# Computed rounds of substitution on an 85-residue minibinder against a DinB superfamily protein

The target is a DinB superfamily protein from Actinomycetota, possibly one domain of a longer chain.

Target sequence: MTAQLSVMTADTLLLSLAAQQRRIVGILDGLSDDALRRPVLPSGWSCVGMVSHLTVGTRFWFVEVMTGVRTGPAVEDDFHVPASVPAASILDTYRQEGTEAIAAVRELPLDSPPAWWPEGMFGDWRMDNFLEVLQHVLVETACHAGHLDAARELIDGRTWDWEHGRLADPR

Starting binder sequence: MSAEEFKGLLRFLLVIAGGSLSPEERRRLREYVERLEEGEPVTEEAIRFVMRIVERLMPIFGDWLIDALERHFPEFAEEFRRSRR

Structure prediction before any mutation:
């Protein structure tokens, strides 16, 4: 039961993550560079900043922590997107890296320990296995997809069509 | 409380609280981490801000959160207990 459930749970969780990644890109479809950069809530984040944050987090947790492949210096302000970088390129990178990150971890058993851990970064706290890492990435992604849903609706009234998994037709 | 312990706590909350933090809360926690990395001291304002976050997260995470704080961030946990009487 436990071994069978762990294998089934991993596949289902990764399918759910892929759906959330598709939702994040899809809910932002058709927005201009200016719209993607302009905060619509008092808390001050932009849609493109949120996507940049999710890209950095997915790379860190799946690629660096779970597979041990280091991808460069730590990113200190992952919501910051320089004006010189097109917002569309951030969305493209998120889509591409999200797909590659899932592929990199899809064969890992849920009880796999991190291949690498950032010792000292969180004091002596750490995640022990892929299940904990995957749950964090999935929850983070789904939560921020919900934030982006709300931001999209504030910008132009469009919403996500949950039944068909796409941006709803204009009302 | 030591700067190293407080930085670890801030990063811990950024990770484990996940979607339970607002974007503003995440932004401010990151600002505190940055200031501490630049050598600024831990301030009462920062400690109180984190205490408010922990208080709000308690109903969501329950005893697990307090146990984790006591195990991994004991100086903060002591101050948090003192503030709650």
């Amino acid at each position: 039961m436990t071994a069978q459930l762990s294998v089934m749970t991993a596949d289902t969780l990764l399918l759910s993550l892929a759906a959330q990644q598709r939702r994040i890109v899809g809910i932002l479809d058709g927005l201009s560079d200016d719209a993607l950069r302009r905060p619509v809530l008092p808390s001050g984040w932009s849609c493109v900043g949120m996507v940049s944050h999710l890209t950095v987090g997915t790379r860190f947790w799946f690629v660096e922590v779970m597979t041990g492949v280091r991808t460069g210096p730590a990113v200190e302000d992952d919501f910051h997107v320089p004006a010189s970088v097109p917002a569309a390129s951030i969305l493209d990178t998120y889509r591409q890296e999200g797909t590659e990150a899932i592929a990199a971890v899809r064969e890992l058993p849920l009880d796999s320990p991190p291949a690498w851990w950032p010792e000292g970064m969180f004091g002596d706290w750490r995640m022990d296995n892929f299940l904990e890492v995957l749950q964090h990435v999935l929850v983070e992604t789904a939560c921020h997809a919900g934030h982006l849903d709300a931001a999209r609706e504030l910008i132009d009234g469009r919403t996500w069509d949950w039944e068909h998994g796409r941006l709803a037709d204009p009302r | 409380m030591s700067a190293e312990e407080f930085k670890g706590l801030l990063r811990f909350l950024l990770v484990i609280a996940g979607g339970s933090l607002s974007p503003e809360e995440r932004r401010r926690l990151r600002e505190y981490v940055e200031r501490l990395e630049e050598g600024e001291p831990v301030t009462e304002e920062a400690i109180r801000f984190v205490m408010r976050i922990v208080e709000r997260l308690m109903p969501i995470f329950g005893d697990w959160l307090i146990d984790a704080l006591e195990r991994h961030f004991p100086e903060f946990a002591e101050e948090f207990r003192r503030s709650r009487r």

Every structure here is predicted, and each verdict on binding is computed from how the interface scores in those predictions; nothing was measured.

**Round 1.** The first substitution is G8→R, in helix 1 of the binder. With no side chain of its own, G8 only grazes the target's M121, F122 and G123, which lie in a loop. The variant ranks worse than the starting design, which remains the current lead. R8 is not placed reliably in the model, so no new contact can be credited to it. A likely reason is size: a long, charged side chain has to find space where glycine needed almost none.

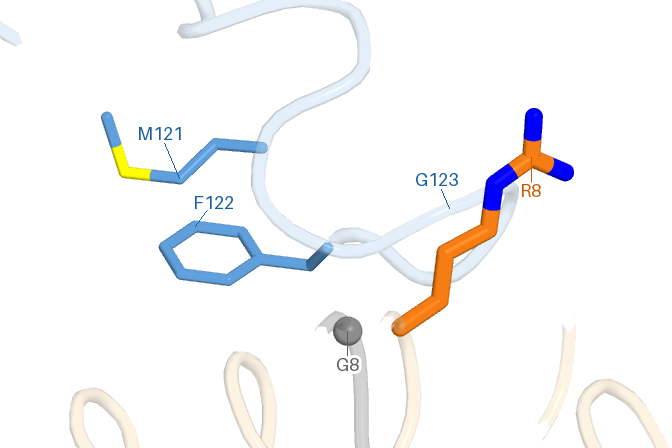
Close-up of G8→R with target residues M121, F122 and G123; the old side chain is gray, the new one orange and the target's residues blue. Each close-up shows one of several predicted models, with close polar atoms joined by dashes; the text counts only contacts that most of the models share.

**Round 2.** Two substitutions are made together, F12→H in helix 1 and P23→L at the start of helix 2. In the lead, F12 lies against the target's W125, an aromatic contact, while P23 sits at the edge of the interface, just within reach of the target's S43 and H147. The pair is predicted to bind more weakly, and the starting design stays in place. Neither H12 nor L23 settles into a dependable position. Histidine is smaller and more polar than phenylalanine, which may suit W125 less well, but the two changes came together and their effects cannot be separated.

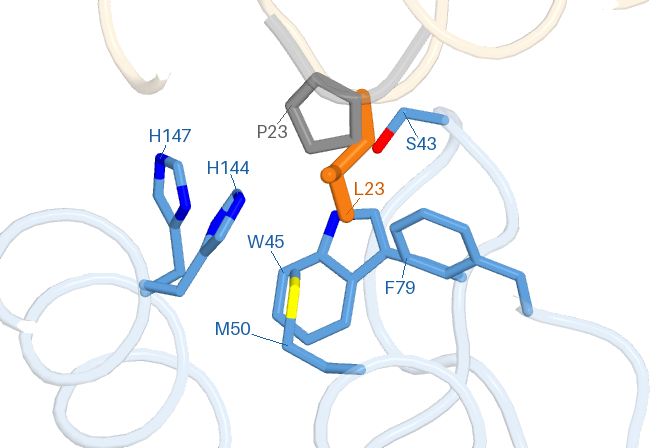
Close-up of P23→L, laid onto the earlier design's pose, with target residues S43, W45, M50, F79, H144 and H147.

**Round 3.** F73→Y alters a loop residue next to helix 4. F73 touches the target's F122 only lightly, and the substitution adds a hydroxyl group to the same aromatic ring. The variant ranks level with the starting design and is not carried forward. Y73 does form a hydrogen bond to the backbone of F122, and as the pose shifts, the binder's R26 reaches F79 and R30 bonds to the backbone of E76. Against that, H72 loses its packing against D124, and the binder's E34 comes close to the target's E76, which carries the same charge. These gains and losses may roughly cancel.

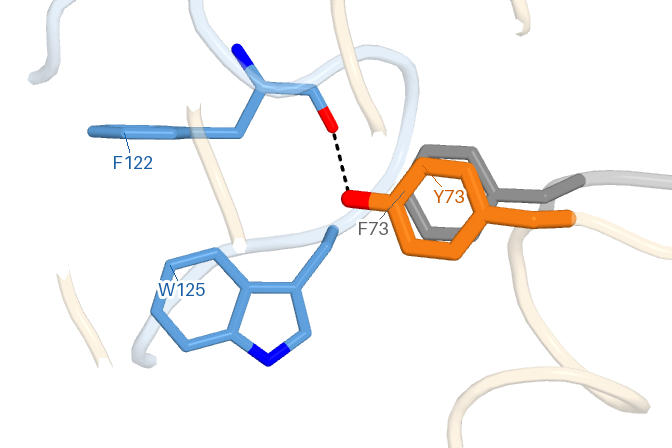
Close-up of F73→Y with target residues F122 and W125.

**Round 4.** Two substitutions in helix 1 are combined, G8→A and V15→Y. G8 still has only its faint contact with M121, F122 and G123. V15 is more deeply involved: its side chain lies among the target's W61, F122, W125 and H136, and its backbone hydrogen-bonds to H136. The double variant ranks far better and becomes the current lead, so A8 and Y15 are both carried forward. A8 now rests on F122, and Y15 reaches F60, M121 and F122, giving up the backbone bond to H136. The whole pose shifts, bringing I16 against W61 and H136 and forming a hydrogen bond between the backbone of G19 and H53. A larger aromatic side chain at position 15 plausibly suits this aromatic surface, though the share owed to each substitution is unknown.

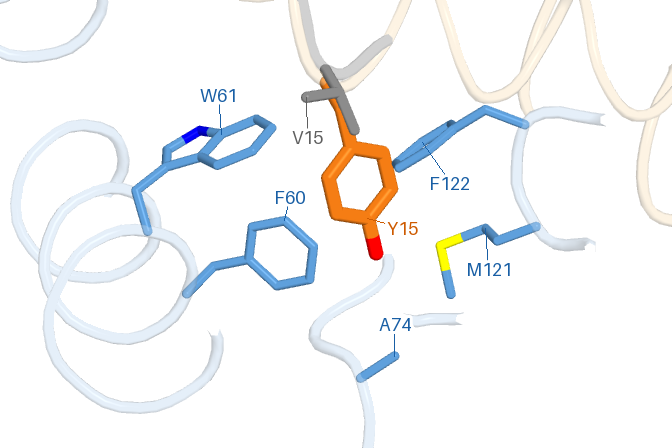
Close-up of V15→Y, with the old binder laid onto the new pose, and target residues F60, W61, A74, M121 and F122.

**Round 5.** P23→N returns to the start of helix 2. In the new pose P23 packs against the target's G44, in the loop that also holds S43 and W45. The modelled interface improves, and N23 joins A8 and Y15 in the current lead. N23 keeps its packing against G44 and adds two hydrogen bonds: its side chain bonds to the backbone of G44, and its backbone bonds to the backbone of S43. The neighboring S22 also comes to rest on S43. The likely advantage is polarity, since asparagine's amide can pair with exposed loop backbone and proline's side chain cannot.

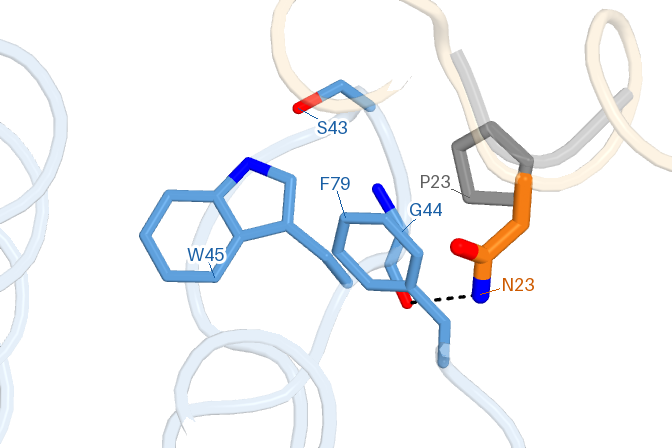
Close-up of P23→N with target residues S43, G44, W45 and F79.

**Round 6.** R84→Q lies in helix 5, near the end of the binder chain. R84 has no steady contact with the target, and the substitution replaces its positive charge with a neutral amide. The computed ranking is essentially unchanged, and the lead keeps R84. Q84 makes no steady contact either, which fits a position that lies outside the interface.

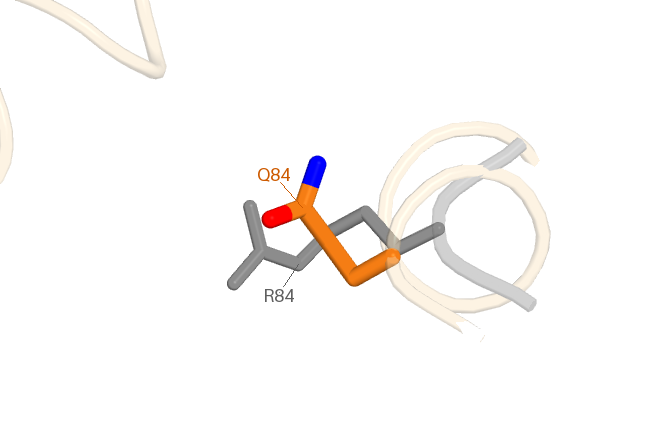
Close-up of R84→Q, with no target residue close enough to be drawn.

**Round 7.** R26→F is a substitution in helix 2. R26 packs against the target's F79, and in the starting design it also formed a salt bridge with the target's E140. The variant is expected to be a far weaker binder, so R26 is kept. F26 does gain contact, touching H53 as well as F79, and Y15 picks up W61 and a backbone hydrogen bond to H136. Meanwhile N23 loses its side-chain bond to the backbone of G44, and R30 loses its packing against D77. The added aromatic contact evidently does not compensate; the loss of a positive charge near the target's acidic residues is a plausible cause.

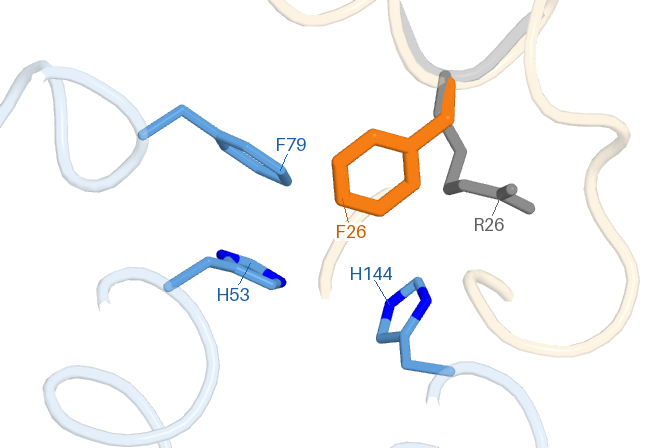
Close-up of R26→F, with the old binder laid onto the new pose, and target residues H53, F79 and H144.

**Round 8.** I16→N places a polar side chain in the middle of helix 1. I16 is packed among the target's W61, W125 and H136. The modelled interface deteriorates, and isoleucine stays in the lead. N16 still lies against W125 and H136 but no longer reaches W61. A short polar amide probably gains less than a greasy side chain does from being packed against these rings.

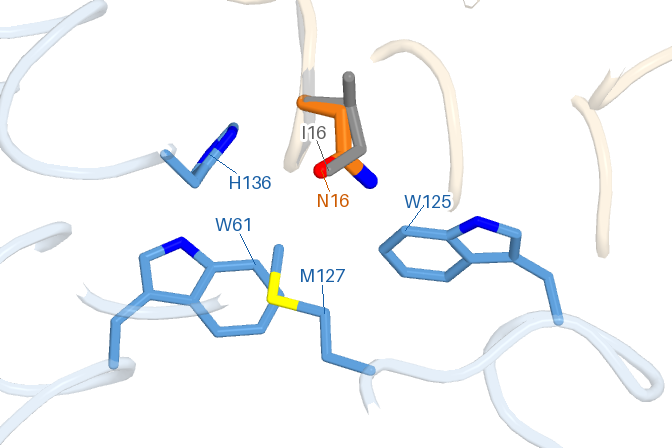
Close-up of I16→N with target residues W61, W125, M127 and H136.

**Round 9.** Y15→R revisits the position changed in round 4, this time alone. Y15 lies against the target's F60, M121 and F122. The variant is predicted to bind more tightly, and R15 replaces Y15 in the current lead, alongside A8 and N23. R15 covers F60, W61 and F122, giving up M121. Elsewhere F73 comes to rest on W125, while I16 loses W61. Arginine's long, positively charged side chain can lie favorably against aromatic rings, which may explain the gain.

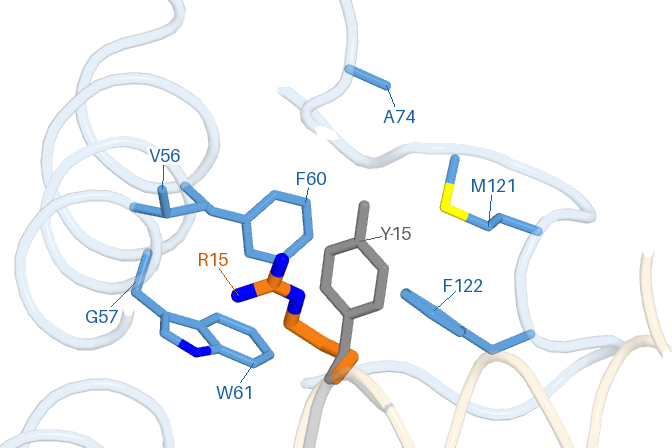
Close-up of Y15→R with target residues V56, G57, F60, W61, A74, M121 and F122.

**Round 10.** H72→Q at the end of helix 4 is combined with F73→L in the adjoining loop. H72 hydrogen-bonds to the target's D124 and packs against D124 and W125; F73 packs against F122 and W125. The pair ranks far worse, and both original residues stay. Q72 keeps only slight contact with the loop from F122 to W125, and L73 has no steady contact at all, although I16 regains W61. Both substitutions remove an aromatic ring from beside W125, a plausible cause, but the result does not show which one matters more.

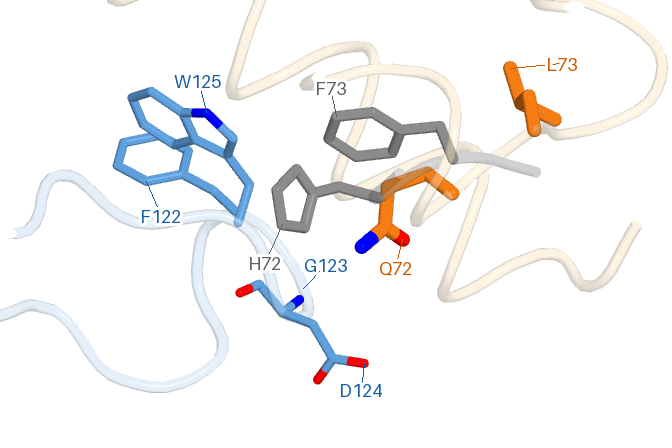
Close-up of H72→Q plus F73→L with target residues F122, G123, D124 and W125.

**Round 11.** R11→N in helix 1 is paired with E75→S in helix 5. R11 packs against the target's M121 and F122, while E75 has no steady contact with the target. The pair ranks about even with the current lead, which is left as it was. N11 still packs against M121 and F122 and adds a side-chain hydrogen bond to the backbone of M121; S75, like E75, stays out of contact. The new bond may simply make up for the shorter side chain.

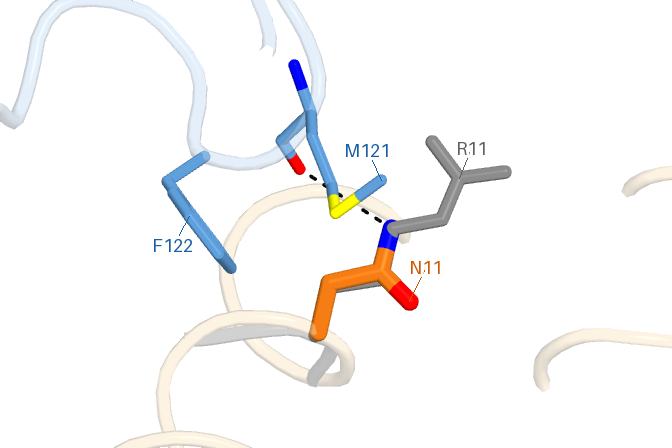
Close-up of R11→N with target residues M121 and F122.

**Round 12.** S22→T adds a methyl group to a residue in the loop between helices 1 and 2. S22 packs against the target's S43. The substitution makes no real difference to the predicted ranking, and S22 is retained. T22 makes the same contact, and I16 also touches W61. Serine and threonine are close in size and both carry a hydroxyl, which fits so small an effect.

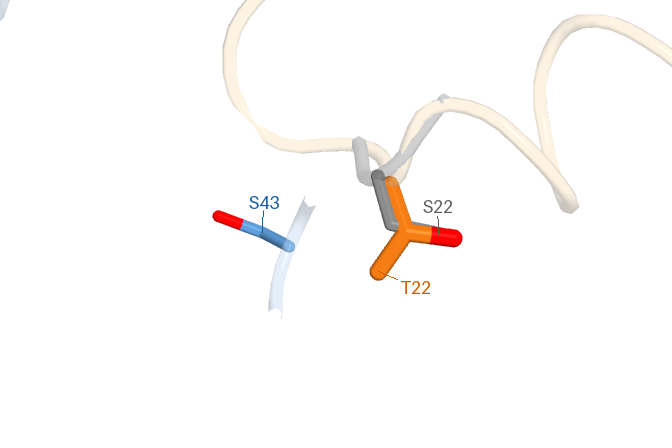
Close-up of S22→T with target residue S43.

**Round 13.** R26→V tests a small, greasy side chain in helix 2. As before, R26 packs against the target's F79. The variant ranks far worse, and arginine remains in the lead. V26 has no reliable placement in the model, so its contacts cannot be read. Like phenylalanine in round 7, valine lacks the positive charge, and the two results together suggest that this charge matters near the target's acidic side chains.

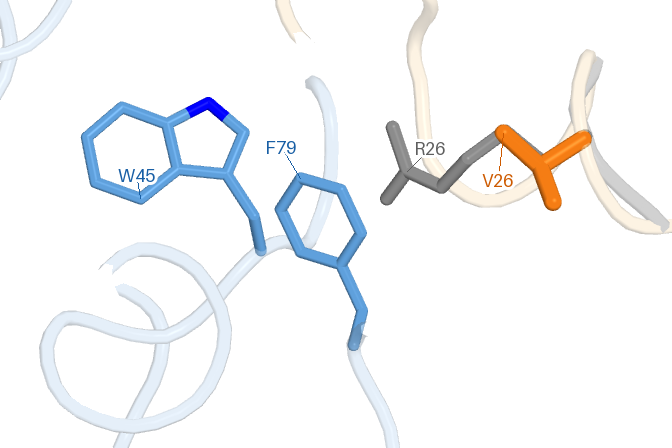
Close-up of R26→V, laid onto the earlier design's pose, with target residues W45 and F79.

**Round 14.** R84→Q is tried on the lead that now carries R15. R84 remains without steady target contact in helix 5. The outcome is a tie, and R84 stays. Q84 finds no partner on the target, so the contacts offer no reason for the ranking to move.

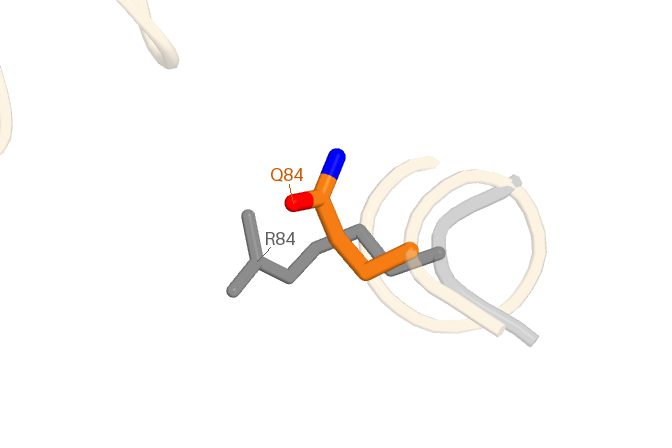
Close-up of R84→Q in round 14, with no target residue close enough to be drawn.

**Round 15.** G18→H puts a ring-bearing side chain near the end of helix 1. G18 comes only marginally within reach of the target's H53 and F79. The modelled interface deteriorates sharply, and glycine is kept. H18 has no trustworthy position in the prediction. Bulk is the simplest explanation, as a side chain of this size may not fit where the two surfaces meet.

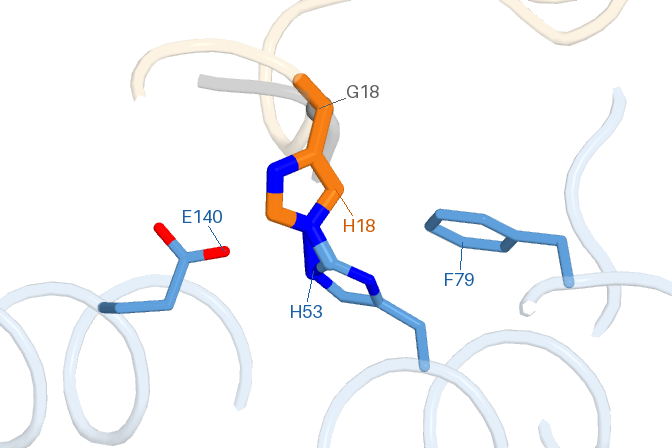
Close-up of G18→H with target residues H53, F79 and E140.

**Round 16.** R15→K exchanges one long, positively charged side chain for another. R15 packs against the target's F60, W61 and F122. The variant is expected to bind about as well as the current lead, which keeps R15. K15 touches the same three aromatic residues, and I16 also reaches W61. Shared length and charge would account for the similar result.

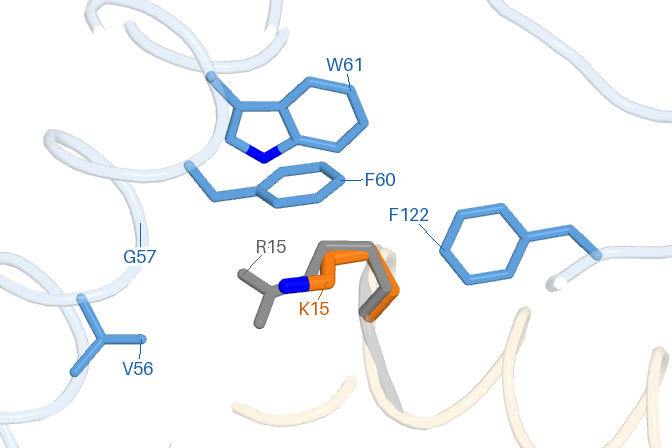
Close-up of R15→K with target residues V56, G57, F60, W61 and F122.

**Round 17.** R11→N is made without a partner. R11 packs against the target's M121 and F122. The predicted ranking barely moves, and R11 stays in place. N11 keeps both contacts and hydrogen-bonds to the backbone of M121, while I16 touches W61. As in round 11, the added bond may only offset what the longer side chain provided.

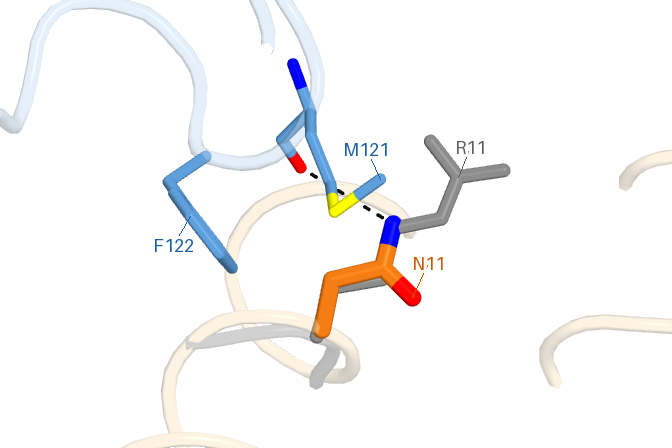
Close-up of R11→N with target residues M121 and F122.

The overall best design is therefore the lead from round 9, which differs from the start by G8→A, V15→R and P23→N and is predicted to rank far better.

Final binder sequence: MSAEEFKALLRFLLRIAGGSLSNEERRRLREYVERLEEGEPVTEEAIRFVMRIVERLMPIFGDWLIDALERHFPEFAEEFRRSRR

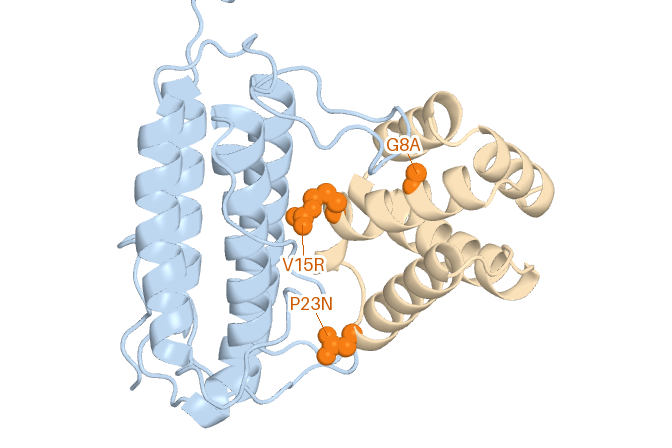
The whole final complex, with the target in pale blue, the binder in pale orange and the side chains that differ from the start as orange spheres.

Taken together, the predictions favor a binder that lays a helix across the target's aromatic surface and frames it with well-placed polar contacts. Position 15 faces F60, W61 and F122 and favors a long, positively charged side chain: arginine ranks above tyrosine, and lysine matches it. Position 16 favors a greasy residue against W125 and H136, with asparagine ranking worse. Position 26, beside F79 and near acidic residues, favors arginine; both uncharged replacements rank far worse, even the one that gains contact.

At position 23, asparagine suits the exposed backbone of S43 and G44 better than proline. H72 and F73, next to D124 and W125, are best kept as a pair, since losing both is costly, although tyrosine at 73 was neutral in the starting design. F12 probably deserves the same caution, but it was changed only alongside P23.

Large side chains are best avoided at positions 8 and 18, where arginine and histidine respectively rank worse; alanine is accepted at 8, though its own contribution was never isolated. Positions 11 and 22 tolerate the substitutions tried, and position 84 lies outside the interface, so changes there are expected to matter little. An extra contact or hydrogen bond is not by itself a sign of stronger predicted binding: it has to come without losing the charge, fit or packing already in place.